Biochemist: The target is a CENP-V/GFA domain-containing protein from Pseudomonadota, and the binder is an 84-residue minibinder.

Target sequence: MVEEYHEGGCVCGQLRFRALGSPHRVSLCSCQWCRKRSGSPIGLSVYFKKKQIAFLQGHLQTHTLYSDAGRWIKNQFCPDCGSPLTWTLEFLPEYRGFAGGAFDAPEFIYPERYIYSRSKPEWLQVASDIALCPTMAGPPKNTDDNSEPGP

Starting binder: GKSEEEKKDEIVRIVFKFMAETEDPAGELLMADLEDAESVEEQMEVIAKIIKAGLLTPSDSSKLIDIMSKKFGEEYGEYLRSVQ

Modelled complex:
Amino acid sequence: MVEEYHEGGCVCGQLRFRALGSPHRVSLCSCQWCRKRSGSPIGLSVYFKKKQIAFLQGHLQTHTLYSDAGRWIKNQFCPDCGSPLTWTLEFLPEYRGFAGGAFDAPEFIYPERYIYSRSKPEWLQVASDIALCPTMAGPPKNTDDNSEPGP
Amino acid sequence: GKSEEEKKDEIVRIVFKFMAETEDPAGELLMADLEDAESVEEQMEVIAKIIKAGLLTPSDSSKLIDIMSKKFGEEYGEYLRSVQ
Repeated sequence: MVEEYHEGGCVCGQLRFRALGSPHRVSLCSCQWCRKRSGSPIGLSVYFKKKQIAFLQGHLQTHTLYSDAGRWIKNQFCPDCGSPLTWTLEFLPEYRGFAGGAFDAPEFIYPERYIYSRSKPEWLQVASDIALCPTMAGPPKNTDDNSEPGP
Repeated sequence: GKSEEEKKDEIVRIVFKFMAETEDPAGELLMADLEDAESVEEQMEVIAKIIKAGLLTPSDSSKLIDIMSKKFGEEYGEYLRSVQ
């Protein structure tokens, strides 16, 4: 049995990596943090388990960001050209996220959902099988549970 | 009683009420793992990670733990409090 490799890298070619097999999660997101971090009104995050990833060439440079919850996110990029490529998270050390644009052949990338879609650009249409979540990922608004407390 | 699938769906709905406005990549991953969990036991492990990650205030964490204890079993409340 041989799983597919998905290769990628930075614009200048100094940084190369490959991912073995299928991603763990793929999401679109239009929250403000994702937009500003990516430089795009539409963030595309592709998560793999770290054991699926091999870095083939080059060295990542890291800049540590902090989420609204105060947890570090190590945002990693090519030091030669600045291409943002990948990141790791303080409390989910088994995962590594990738900017979807870092992959050479993006055909395997298909979002499960679009979170924070309340801020999606109106001109963008997505396939009907991609779940639109106005806020965080969760069940479709369809509650007949009228008794449970929340925050 | 409720089937395992009905319990899992209810747990997702309850946790979502606490997590809906979280703009944190760990929250995104953990909510997806919560939906995909194969058992209530696995869901409790995901909830423990949410609490450990600090994605909820201490007050909200305590409320969530109390709900899990009351609706799904005191053993779950005990487990979740131990990671608080």

What does the site look like?

Structural biologist: Every structure and binding outcome here is computed, not measured. The target offers a hydrophobic patch around Y47, L89, F91 and L92, basic residues including R25 and R113, and a loop running through M136 to K141. The binder meets it mainly with helices 1 and 2 and the loop between them.

Biochemist: What happens with L30->V, E35->Q, K49->N and L55->R in the binder?

Structural biologist: That variant ranks far worse than the start. In helix 2, L30 originally rests against target L92 and E35 forms a salt bridge with target R113, while K49 and L55 only graze the target. The variant cannot be placed reliably, so contacts don't reveal which change is costly.

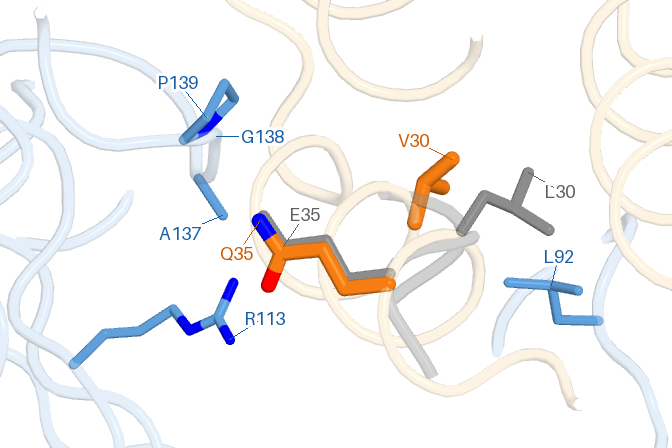
E35->Q and L30->V laid onto the earlier pose near target L92 and R113, with old side chains gray, new ones orange and target residues blue. Here and below, any dashes link polar atoms that lie close in one sampled model; the description keeps to bonds found in a majority of the models.

Biochemist: And E23->Q alone?

Structural biologist: It ranks about level with the start, which stays. Glutamine keeps this loop position against target C31 and Y116 and removes a negative charge near target D68, with no evident net benefit.

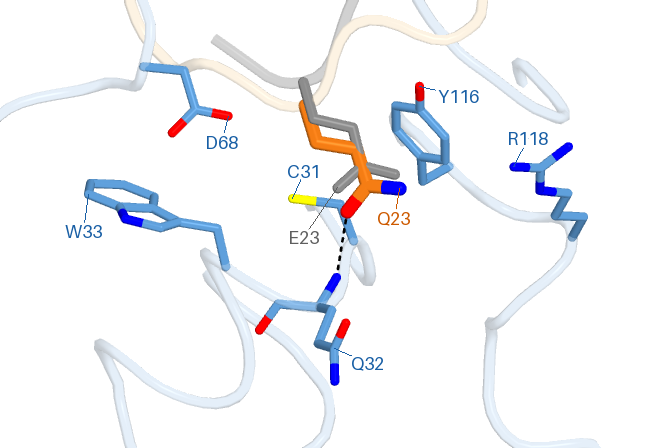
E23->Q beside target C31, D68 and Y116.

Biochemist: How about M19->L, A32->S, K52->A and A53->E?

Structural biologist: The set is predicted to bind worse. Beforehand, the backbones of binder A32 and A53 hydrogen-bond to target R25 and R71 respectively, and A53 lies against target F91. Binder M19 and K52 hardly reach the target. Polar replacements may suit the alanine sites poorly, but there is no dependable pose to check.

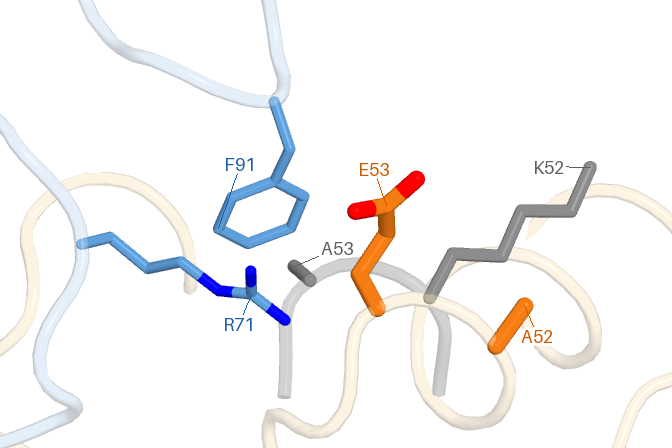
A53->E and K52->A near target R71 and F91.

Biochemist: What do D24->L and L29->F do?

Structural biologist: Together they are inferior by the score. Leucine cannot reproduce the side-chain hydrogen bond from loop residue D24 to target S67, and phenylalanine may crowd the space L29 fills among target R25, Y47 and L92. Either could matter, as the new placement is uncertain.

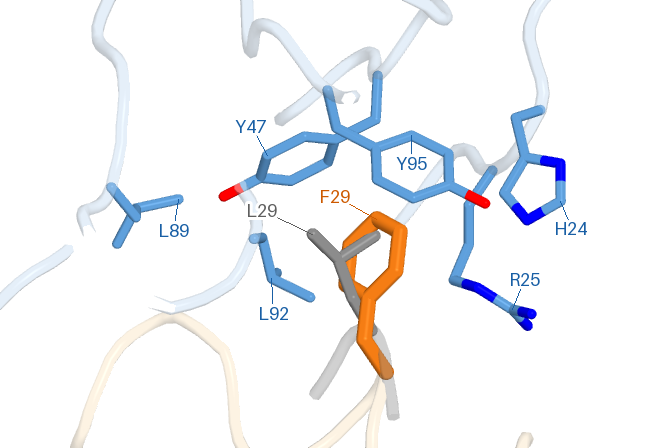
L29->F among target R25, Y47 and L92.

Biochemist: And E28->V with A53->W?

Structural biologist: Predicted binding is far worse. E28, in helix 2, hydrogen-bonds to target S27 and lies along target I115 and M136. Valine lacks that reach and polarity, while tryptophan adds considerable bulk where A53 meets target F91. With no trustworthy pose, both remain suspects.

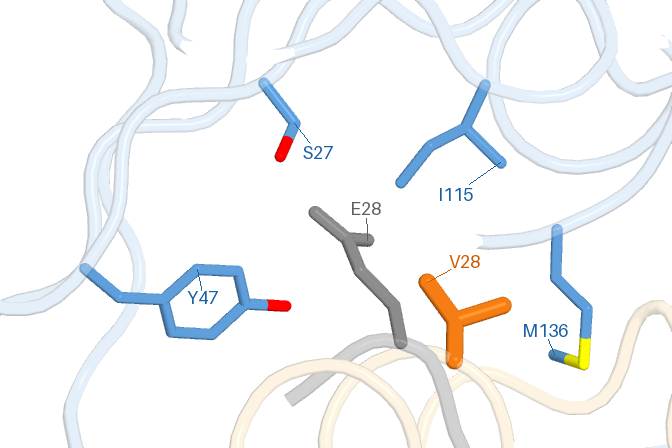
E28->V near target S27, I115 and M136.

Biochemist: What about L29->R with K52->I?

Structural biologist: This ranks far worse than the start. K52 only brushes target R71 and F91, whereas L29 occupies a largely hydrophobic spot beside target R25. A positive charge there is plausibly unwelcome, though the changes aren't separated and the pose is unresolved.

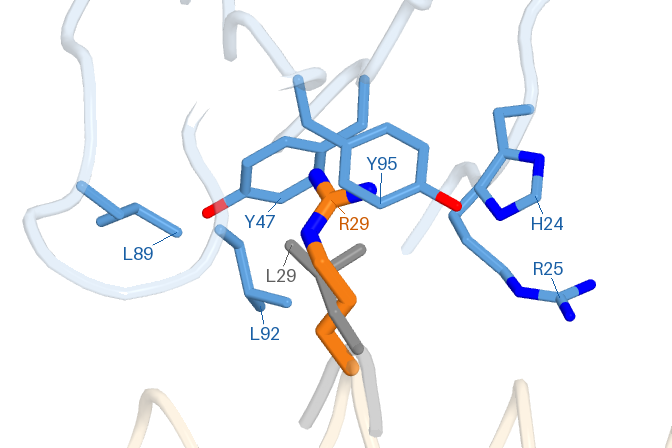
L29->R laid onto the earlier pose near target R25, Y47 and L92.

Biochemist: And T22->V with K52->E?

Structural biologist: The pair is predicted to bind better, giving a new best design so far. In the loop, V22 preserves the backbone hydrogen bond to target Y116. In helix 3, E52 now leans on target F91 and bonds through its backbone to target R71. Reversing the charge near that arginine may help, but neither change is tested alone.

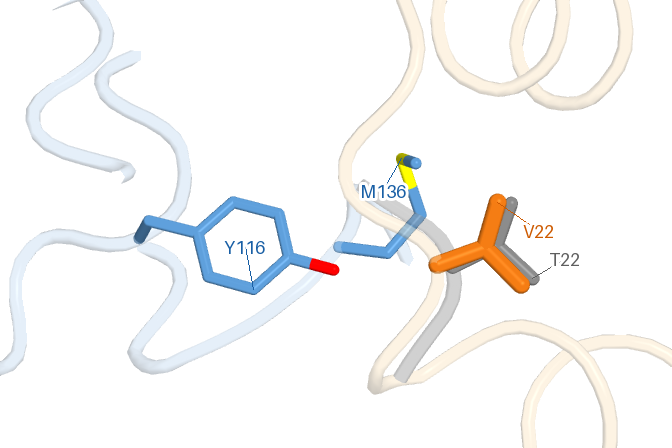
T22->V beside target Y116 and M136.

Biochemist: On that background, what do F16->S and E23->Q give?

Structural biologist: The ranking is essentially unchanged, so neither is kept. In helix 1, serine gives up the phenylalanine's contacts along target M136 to P139. Q23 still meets target C31 but loses target Y116 and a hydrogen bond to target Q32. New packing of binder M19 and A20 against target M136 and T135 may compensate.

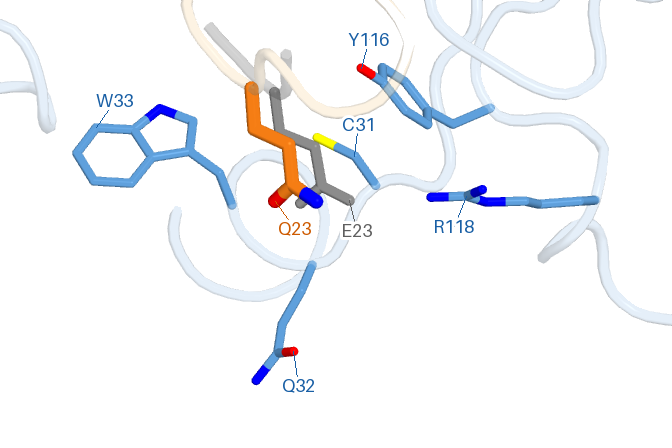
E23->Q near target C31, Q32 and Y116.

Biochemist: How does A26->V fare?

Structural biologist: It is superior by the score and is carried forward. Alanine, early in helix 2, scarcely reaches target L89 and L92. Valine nestles against both and against target F91, so its extra methyl groups probably fill spare hydrophobic space.

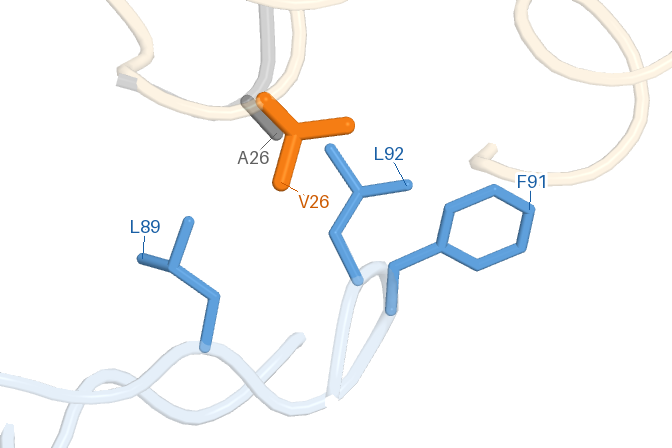
A26->V against target L89, F91 and L92.

Biochemist: And E35->Y?

Structural biologist: It is predicted to bind about as well as the best design so far, and isn't retained. The salt bridge to target R113 gives way to packing along target A137 to P140, while helix 1 loses contacts with target E148 and P149. It looks like an even trade.

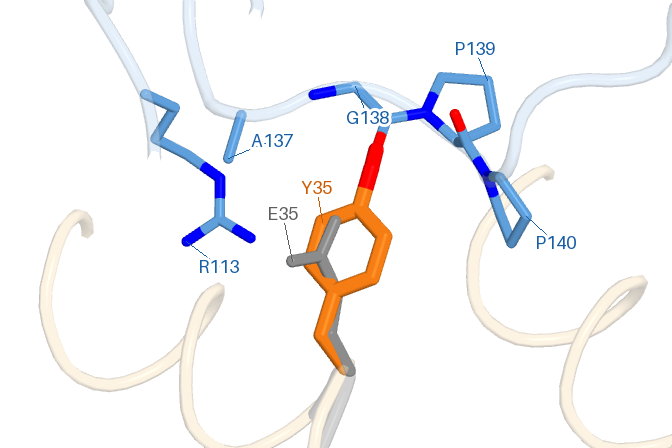
E35->Y near target R113 and A137 to P140.

Biochemist: What if D9->N, F16->S, E23->Q and E35->Y come together?

Structural biologist: That variant ranks better, and all four changes enter the best design so far. N9 in helix 1 meets target P140, where D9 had no lasting contact. S16 exchanges aromatic packing for a hydrogen bond to the backbone of target G138. Q23 trades a salt bridge with target R118 for hydrogen bonds to the backbone of target Q32 and W33. Y35 also gives up a salt bridge, instead lying against target R113, C133 and K141 and bonding to the G138 backbone.

Three of these changes made little difference earlier. They may cooperate, or N9 may contribute, but no single change can take the credit.

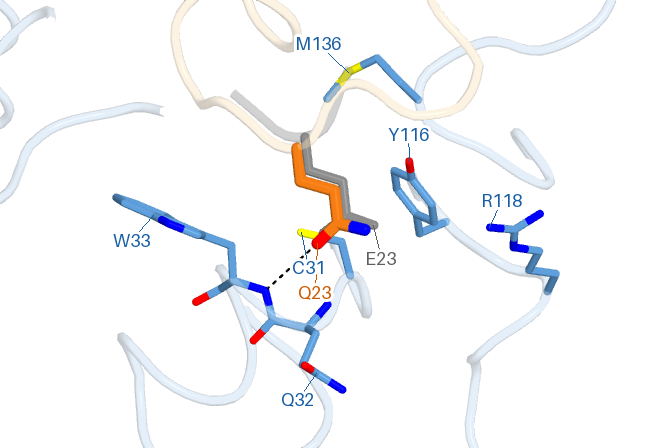
E23->Q beside target C31, Q32, W33 and R118.

Biochemist: From there, what does L29->V do?

Structural biologist: It is predicted to bind worse. Valine still touches target Y47 and L92 but no longer reaches target R25, suggesting that it underfills the space leucine occupies.

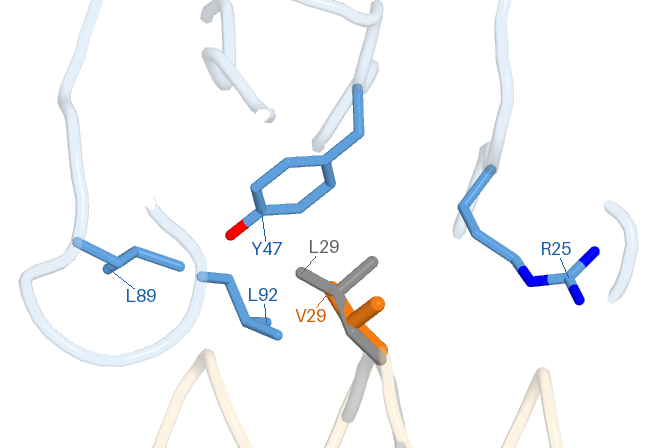
L29->V among target R25, Y47 and L92.

Biochemist: And N9->D, A32->F, D33->N and E52->K?

Structural biologist: By the score, the combination is inferior. The reversions at binder positions 9 and 52 keep their contacts, and F32 extends from target R25 to target S27, E112 and R113. However, N33 has only a hydrogen bond to target R25 where D33 had a salt bridge, and binder D36 loses its bridge to target K141. Weaker charge pairing may outweigh the added packing.

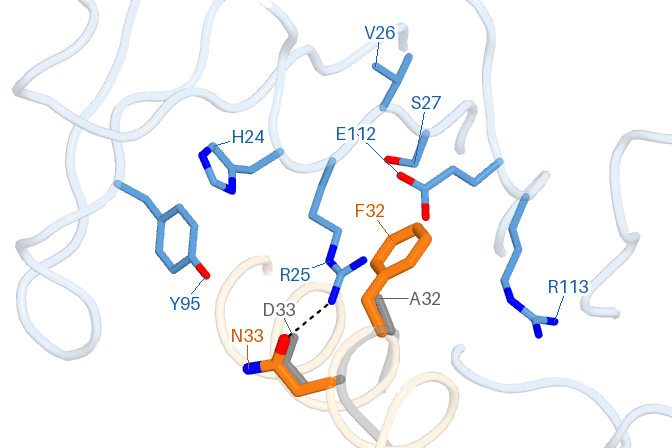
A32->F and D33->N near target R25, S27, E112 and R113.

Biochemist: What about L29->V with S59->E?

Structural biologist: It ranks worse than the best design so far. Binder position 59, in helix 4, has no persistent target contact with either side chain. V29 again falls short of target R25, and its result alone makes it the likely cause.

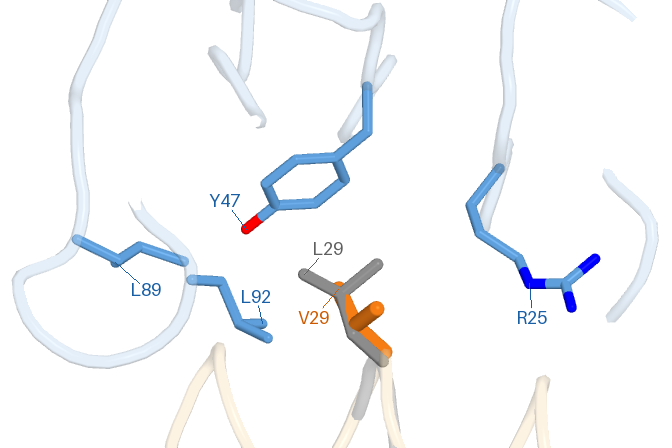
L29->V near target R25, Y47, L89 and L92.

Biochemist: And D36->L?

Structural biologist: That single change is predicted to bind far worse. D36, in helix 2, forms salt bridges with target R25 and K141. Leucine touches target R25 and E112 but cannot balance a positive charge. Gains elsewhere on the helix don't rescue it, which suggests the carboxylate matters.

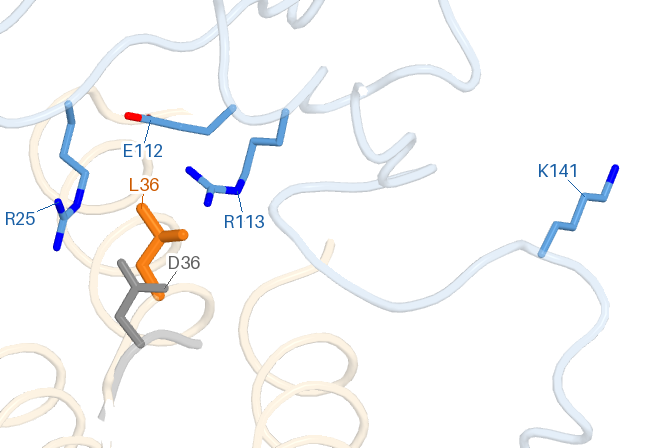
D36->L near target R25, E112 and K141.

Biochemist: How do S16->W, E28->H, Y35->Q and D36->V fare?

Structural biologist: They are far inferior by the score. W16 hydrogen-bonds to target T135 and M136, and Q35 to target R113, but both positions lose their bonds to target G138. H28 drops the bond to target S27, V36 forfeits the salt bridges, and helix 1 leaves target P140. Removing D36 may be enough to explain this, given the leucine result, though the others could contribute.

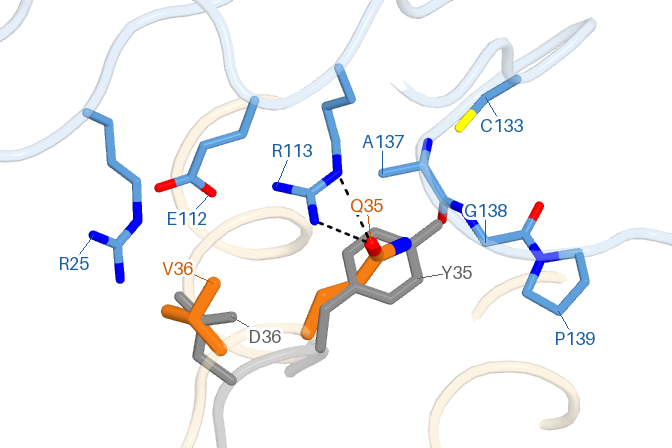
Y35->Q and D36->V near target R25, R113 and G138.

Biochemist: And K2->M, L29->I, A32->G and S59->E?

Structural biologist: The variant ranks about the same and isn't adopted. Binder positions 2 and 59 make no steady contact before or after. I29 keeps target Y47 and L92 and swaps target R25 for Y95, while G32 replaces alanine's packing on target R25 with a backbone hydrogen bond. Losing the R25 contact at position 29 is therefore tolerable in this company, perhaps because isoleucine preserves leucine's volume.

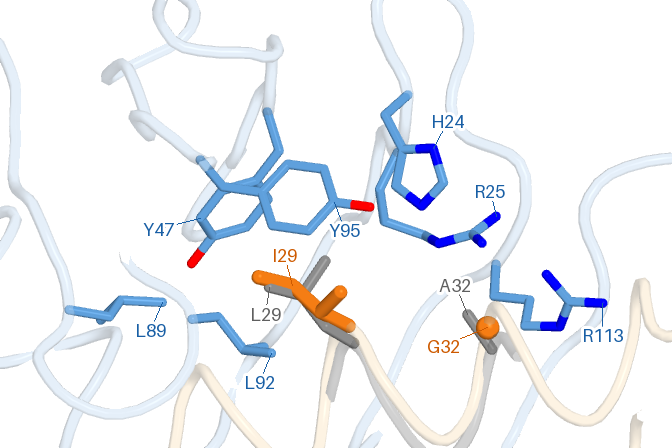
L29->I and A32->G near target R25, Y47, L92 and Y95.

Biochemist: Which design is best overall?

Structural biologist: The one carrying D9->N, F16->S, T22->V, E23->Q, A26->V, E35->Y and K52->E. It ranks far better than the start, and its interface is predicted with confidence.

Final binder: GKSEEEKKNEIVRIVSKFMAEVQDPVGELLMADLYDAESVEEQMEVIAKIIEAGLLTPSDSSKLIDIMSKKFGEEYGEYLRSVQ

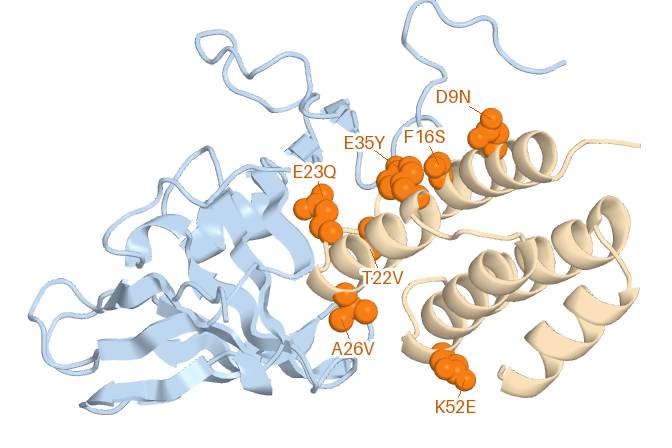
The final complex, with the target pale blue, the binder pale orange and side chains that differ from the start as orange spheres.

Biochemist: So what does this target want from a binder?

Structural biologist: The predictions favor a helix 2 that combines fitted hydrophobic side chains with acidic ones. Binder P25, V26 and L29 cover the hydrophobic patch, with valine preferred over alanine at 26 and a leucine-sized aliphatic residue at 29. Binder D33 and D36 pair with target R25, D36 also with target K141, and binder E28 bonds to target S27. Single changes give the clearest evidence for positions 26, 29 and 36.

Around that core, the predictions favor binder S16, Q23 and Y35 hydrogen-bonding to the target's backbone, as a group with N9, and E52 near target R71 together with binder V22. They disfavor shrinking L29 or making D36 hydrophobic. Less certainly, since these came with other changes, they argue against an aromatic or positive residue at 29, a bulky or charged one at 53, and removing the acids at 28 or 33.